Antibody variants against Bacillus alkaline phosphatase

Target, alkaline phosphatase from Bacillus (possibly a single domain): MANLIRKLRHPKEPQNLSFTATSDSISVKWDAVEGATSYNVYRGADKRLDKNVTDTSYVATGMNPDTKLTINVTAVNEAGESPMSEIVTQTEPASTGE

Starting antibody Fv, each chain numbered sequentially: VH: QVQLQESGPGLVKPSETLSLTCTVSGFSSTNGAVHWVRQAPGKGLEWLGVINSHGNTIYNTPFTSRLTISVDTSKNQFSLKLSSVTAADTAVYYCARLDPTAGYHWGQGTLVTVSS VL: EIVLTQSPDFQSVTPKEKVTITCRASQSVSAYLHWYQQKPDQSPKLLIKVVSILLSGIPSRFSGSGSGTDFTLTINSLEAEDAATYYCQQTYELPYTFGQGTKLEIK

Modelled complex:
Amino acid sequence: MANLIRKLRHPKEPQNLSFTATSDSISVKWDAVEGATSYNVYRGADKRLDKNVTDTSYVATGMNPDTKLTINVTAVNEAGESPMSEIVTQTEPASTGE
Amino acid sequence: QVQLQESGPGLVKPSETLSLTCTVSGFSSTNGAVHWVRQAPGKGLEWLGVINSHGNTIYNTPFTSRLTISVDTSKNQFSLKLSSVTAADTAVYYCARLDPTAGYHWGQGTLVTVSS
Amino acid sequence: EIVLTQSPDFQSVTPKEKVTITCRASQSVSAYLHWYQQKPDQSPKLLIKVVSILLSGIPSRFSGSGSGTDFTLTINSLEAEDAATYYCQQTYELPYTFGQGTKLEIK
């Protein structure tokens, strides 16, 4: 019975969000959430749903240099969707050379 | 396109067993749980229980002695049986399933009347 | 069992006015709180999940806020088609429960 209750519990929000960047891209990663079957990724300050992914990572490309992007991630399982975990990212400045 | 359809007899006699099915279609690969919810005429929503695709169930406490929820994965069908019914069990019965991006999909509901 | 108490039970509202519906939980549900709209003879329709996330296709006049025990659904400028009964639902712990409902009518 404990395993059934655990399998049907709401998912916890993703933890340990981090990002890396280039001048035109952002890569976000997070720790796997126990029991999650997928993750929803919300993009921007208006938190628009962008993608449902099964991995613990997300990449945004085609960005302008030195540009902020807010990312929110939720975990999803059979019982529902977790609260959002938020990270504010920023692309690197444009390369100016030496 | 996810669709849920409840079916069963609209009239059940007191002390007998109410029996419903929920057919789920539009999934290419589904492991989501199916919830059963009812609504007595003019009343609010009451959560009855949940079953996952492996047949594991959790029932709301008042129903643990009378309620059986089951699944036939070969037919994409979920079943609800409620024994020893009374007039208090008259309600619209819904099944619902989570879509990861669109939230819960609900069936149209089916009215079951418990009457002599 | 977590009890959700909505306020008001009933409200008659003039179009274009702002409407606020509250949901109070008997214990914290964190952010596992959702809002449904139900029109007569229809199944419930999910409007807002996880306190404040609007589902696709839901008009931007709807918004949600709150955390823990106190939650609010707001309709900034009521339209005639918004007349319905609204329910909050918690999915923090089983058994999942619904508020008793708030019926909105147009004056």

All structures and outcomes here are computed predictions, untested by experiment.

1. Would heavy-chain asparagine 31 to aspartate, with heavy-chain proline 100 to aspartate, be worth keeping? Result: No, predicted binding declines sharply. Asn31 grazes target Glu78, and the Pro100 backbone hydrogen-bonds to target Asn40. The mutant cannot be placed reliably, perhaps because it adds negative charge near target glutamates or loses proline's rigidity.

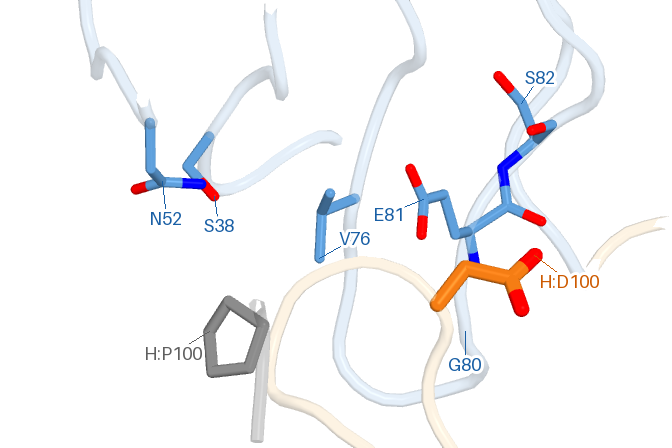
Heavy-chain proline 100 to aspartate, overlaid on the earlier pose near target Asn52, Val76 and Glu81, with the old side chain gray, the new orange and the target blue. Throughout, dashed lines are the polar contacts of just the one model drawn; only those that persist from model to model count as bonds in the text.

2. With heavy-chain tyrosine 104 to phenylalanine and light-chain tyrosine 32 to arginine, does the binder become less sticky? Result: Yes, much less, by prediction. Tyr104 hydrogen-bonds to the target's Ala79 backbone, which phenylalanine's side chain cannot do. Tyr32 lies against target His10 and Pro83, hydrogen-bonding to His10 and the Pro11 backbone. No dependable pose emerges, and either substitution could be responsible.

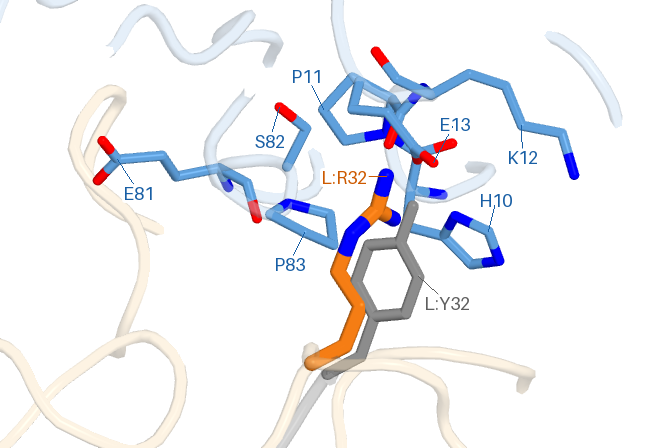
Light-chain tyrosine 32 to arginine, overlaid on the earlier pose near target His10, Pro11 and Pro83.

3. Would passing over heavy-chain serine 53 to tyrosine, with heavy-chain asparagine 56 to phenylalanine, mean missing a better binder? Result: No, modelled binding falls steeply. Ser53 brushes target Glu78, and Asn56 rests on target Leu4. The rings may crowd this area, but the mutant's placement is too uncertain to tell.

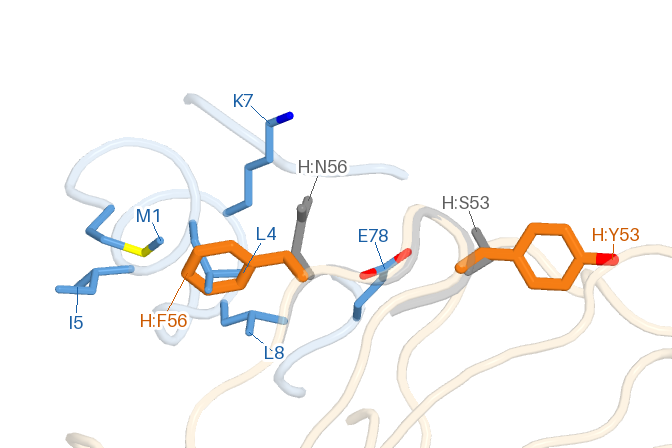
Heavy-chain serine 53 to tyrosine and asparagine 56 to phenylalanine, overlaid on the earlier pose near target Leu4, Leu8 and Glu78.

4. Would heavy-chain threonine 57 to serine, with heavy-chain leucine 98 to proline, be a step backward? Result: No, the prediction is more like standing still. Position 57 loses a faint contact with target Leu4, and position 98 shifts from target Gly80 to Ala79. Light-chain Thr91 gains a hydrogen bond to target His10 while light-chain Tyr32 and Tyr92 lose theirs, so gains and losses may cancel.

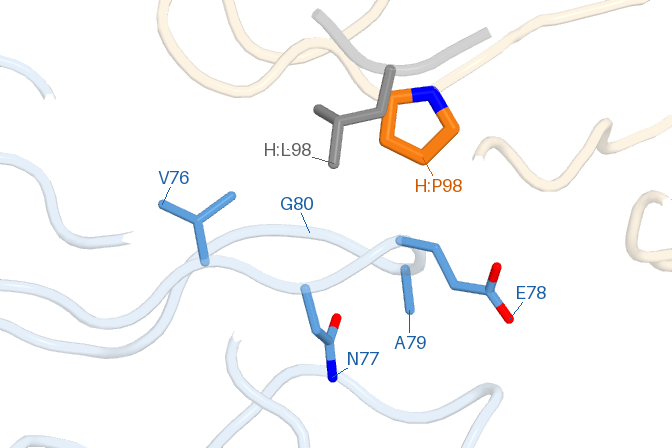
Heavy-chain leucine 98 to proline, beside target Ala79 and Gly80.

5. Are heavy-chain serine 53 to alanine and light-chain isoleucine 53 to methionine worth adopting? Result: No, computed binding drops greatly, with no trustworthy pose. The serine only skims target Glu78, whereas the isoleucine sits against target Tyr42 and Met84. Flexible methionine may fit that patch less well, though its effect is not isolated.

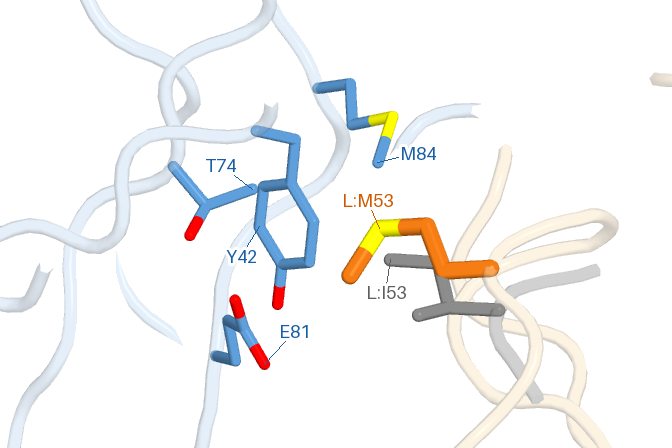
Light-chain isoleucine 53 to methionine, beside target Tyr42 and Met84.

6. Do heavy-chain asparagine 56 to aspartate and light-chain leucine 94 to tyrosine make the binder less sticky? Result: No, it is predicted to be stickier, and this mutant replaces the start as the running best. Asp56 keeps the contact with target Leu4. Where Leu94 hardly reaches target Leu8, Tyr94 lies against it and hydrogen-bonds to its backbone. Better coverage of this helical residue may explain the pair's gain.

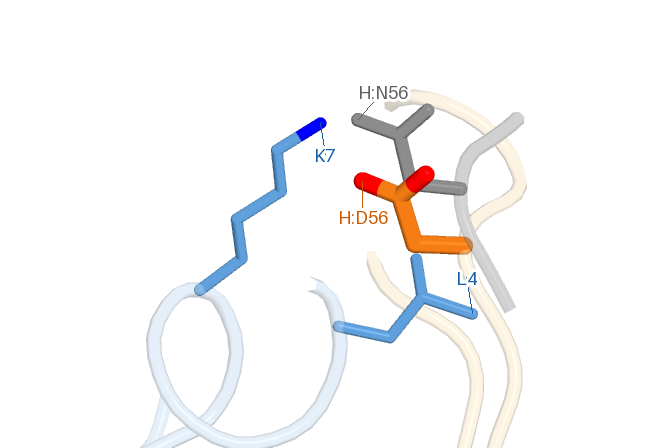
Heavy-chain asparagine 56 to aspartate, beside target Leu4 and Lys7.

7. Would skipping heavy-chain threonine 101 to phenylalanine, with light-chain threonine 91 to leucine, mean missing a better binder? Result: No, expected binding is far weaker. Thr101 contacts target Asn52, and the Thr91 backbone hydrogen-bonds to target His10. Larger, oily side chains may not fit these polar spots, although there is no reliable pose to confirm it.

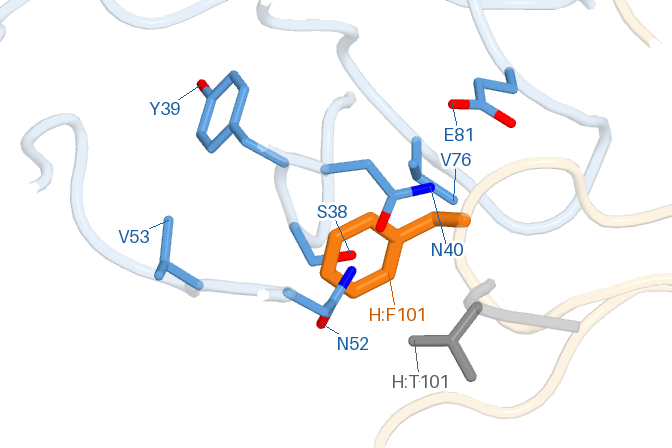
Heavy-chain threonine 101 to phenylalanine, overlaid on the earlier pose near target Asn40 and Asn52.

8. Would light-chain tyrosine 94 to phenylalanine be a step backward? Result: No, predicted binding holds about level, and Tyr94 stays. Phenylalanine loses the hydrogen bond to the target's Leu8 backbone but still leans on that residue, suggesting that the hydroxyl adds little.

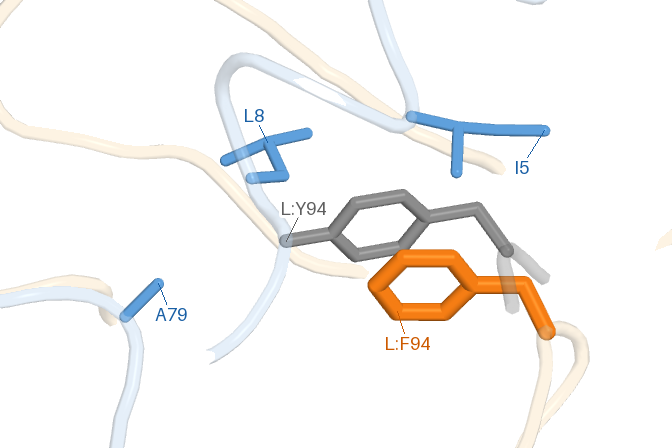
Light-chain tyrosine 94 to phenylalanine, beside target Ile5, Leu8 and Ala79.

9. Would heavy-chain valine 50 to tryptophan, with heavy-chain leucine 98 to valine, be worth keeping? Result: Yes, modelled binding improves, and both enter the running best. Val50 scarcely meets target Leu8, whereas Trp50 spans target Leu8 and Glu78, and heavy-chain Asn52 gains a hydrogen bond to that glutamate. Val98 gives up leucine's contact with target Gly80, so the broad indole ring is the likelier, though unproven, contributor.

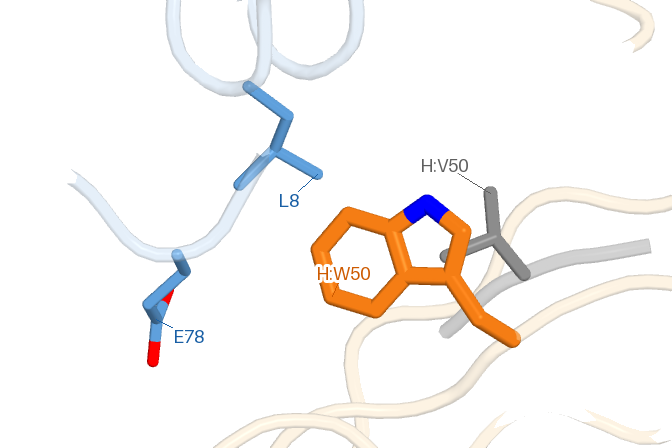
Heavy-chain valine 50 to tryptophan, beside target Leu8 and Glu78.

10. With heavy-chain valine 98 to phenylalanine, does the binder become less sticky? Result: No, it is computed to be stickier and becomes the running best. Valine makes no lasting contact, but the ring reaches target Val76, Glu78 and Gly80, probably filling empty space. Heavy-chain Trp50 now also meets target Ala79, and hydrogen bonding to target Glu78 passes from heavy-chain Asn52 to Ser53.

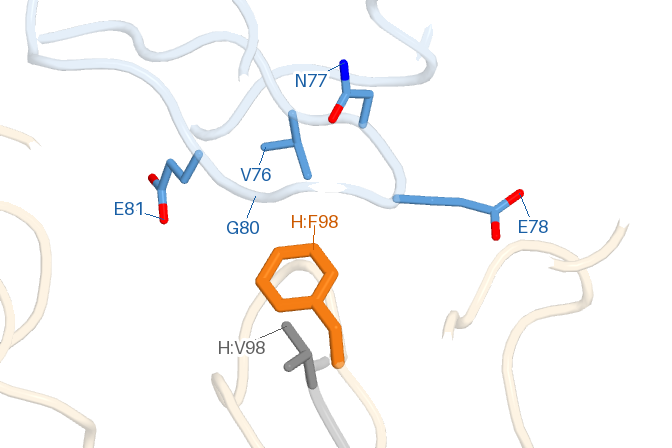
Heavy-chain valine 98 to phenylalanine, beside target Val76, Glu78 and Gly80.

11. Would omitting heavy-chain phenylalanine 98 to glycine, with light-chain tyrosine 32 to isoleucine, mean missing a better binder? Result: No, predicted binding declines severely. Gly98 loses the ring's contacts. Ile32 still touches target His10 and Pro83 but lacks tyrosine's hydrogen bonds, and heavy-chain Ser53 lets go of target Glu78. Both substitutions plausibly contribute.

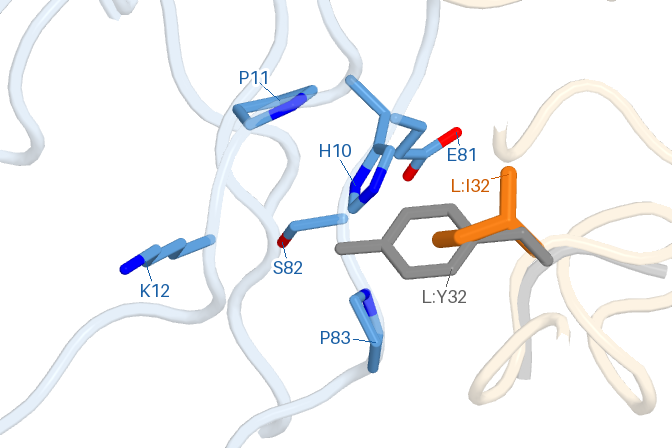
Light-chain tyrosine 32 to isoleucine, beside target His10, Pro11 and Pro83.

12. Would light-chain alanine 31 to leucine set this binder back? Result: No, expected binding barely changes, and Ala31 stays. Either side chain rests on target Pro83, and the extra bulk finds no new partner.

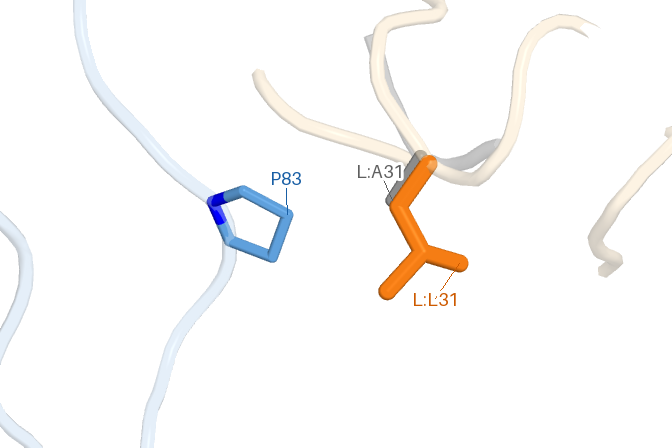
Light-chain alanine 31 to leucine, beside target Pro83.

13. Are heavy-chain histidine 54 to arginine and light-chain valine 50 to glutamine worth adopting? Result: No, computed binding declines. Arg54 turns a glancing contact with target Glu78 into a salt bridge, while Gln50 trades contact with target Pro83 for a hydrogen bond to the Glu81 backbone. Heavy-chain Ala33 and the Ser53 backbone lose target Glu78, though heavy-chain Asn52 regains it. The new polar links apparently fail to repay the disturbed fit.

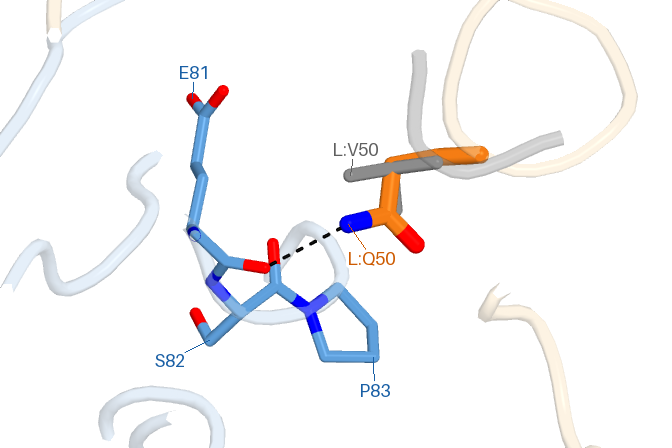
Light-chain valine 50 to glutamine, beside target Glu81, Ser82 and Pro83.

14. Does heavy-chain tyrosine 104 to arginine make the binder less sticky? Result: Yes, it is predicted to be less sticky. Tyr104 by now only brushes target Ala79, and arginine finds no stable partner. Heavy-chain Phe98 and the Ser53 backbone lose contact with target Glu78, so tyrosine may help by supporting nearby binder residues.

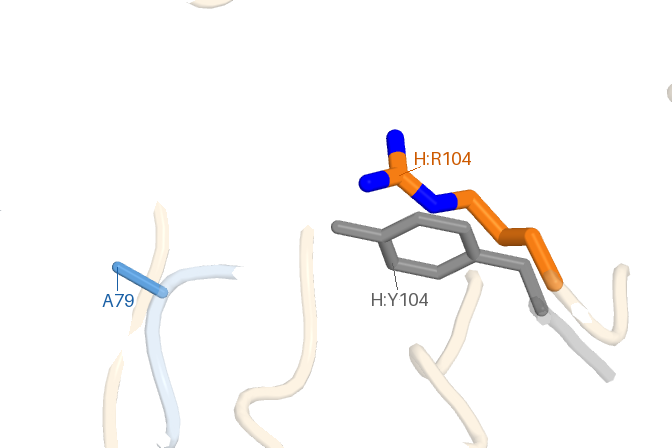
Heavy-chain tyrosine 104 to arginine, beside target Ala79.

15. Would leaving out heavy-chain tyrosine 104 to methionine, with light-chain lysine 49 to phenylalanine, mean missing a better binder? Result: No, modelled binding is far poorer. Lys49, a framework residue, forms a salt bridge with target Glu81 and a hydrogen bond to target Tyr42, while phenylalanine merely lies against Glu81. Met104 loses the faint contact with target Ala79, and heavy-chain Trp50 slips off target Glu78 and Ala79. New backbone hydrogen bonds elsewhere seem insufficient to compensate.

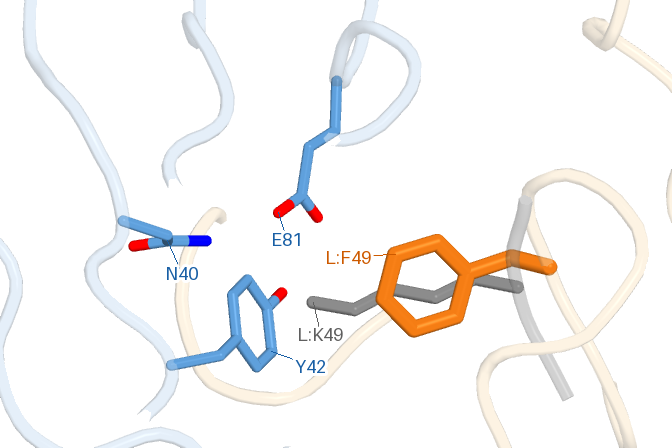
Light-chain lysine 49 to phenylalanine, beside target Asn40, Tyr42 and Glu81.

The overall best is mutant 10, which differs from the start by heavy-chain Trp50, Asp56 and Phe98 and light-chain Tyr94. It is predicted to bind far better than the start, with moderate confidence in the modelled interface.

Its sequence: VH: QVQLQESGPGLVKPSETLSLTCTVSGFSSTNGAVHWVRQAPGKGLEWLGWINSHGDTIYNTPFTSRLTISVDTSKNQFSLKLSSVTAADTAVYYCARFDPTAGYHWGQGTLVTVSS VL: EIVLTQSPDFQSVTPKEKVTITCRASQSVSAYLHWYQQKPDQSPKLLIKVVSILLSGIPSRFSGSGSGTDFTLTINSLEAEDAATYYCQQTYEYPYTFGQGTKLEIK

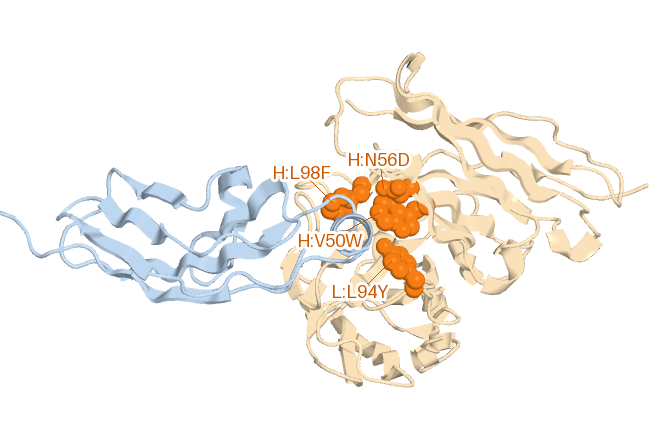
The whole final complex, with the target pale blue, the binder pale orange and side chains that differ from the start as orange spheres.

What does this target want from a binder? The predictions favor aromatic side chains against its helical Leu8 and its Val76 to Gly80 stretch. Heavy-chain Phe98 has the clearest support, while heavy-chain Trp50 and light-chain Tyr94 each arrive with another substitution, and phenylalanine serves about as well at 94.

They also favor retaining light-chain Tyr32 to hydrogen-bond with target His10, positive light-chain Lys49 for target Glu81, and small, polar heavy-chain Ser53 for target Glu78. Nonpolar light-chain Val50 and Ile53 cover target Pro83, Tyr42 and Met84, while heavy-chain Pro100 and Thr101 meet the target's strands.

The predictions disfavor arginine in place of heavy-chain Tyr104. Paired substitutions also caution against acids at heavy-chain 31 and 100, bulky replacements for small polar contact residues, and new polar links made at the expense of a close fit.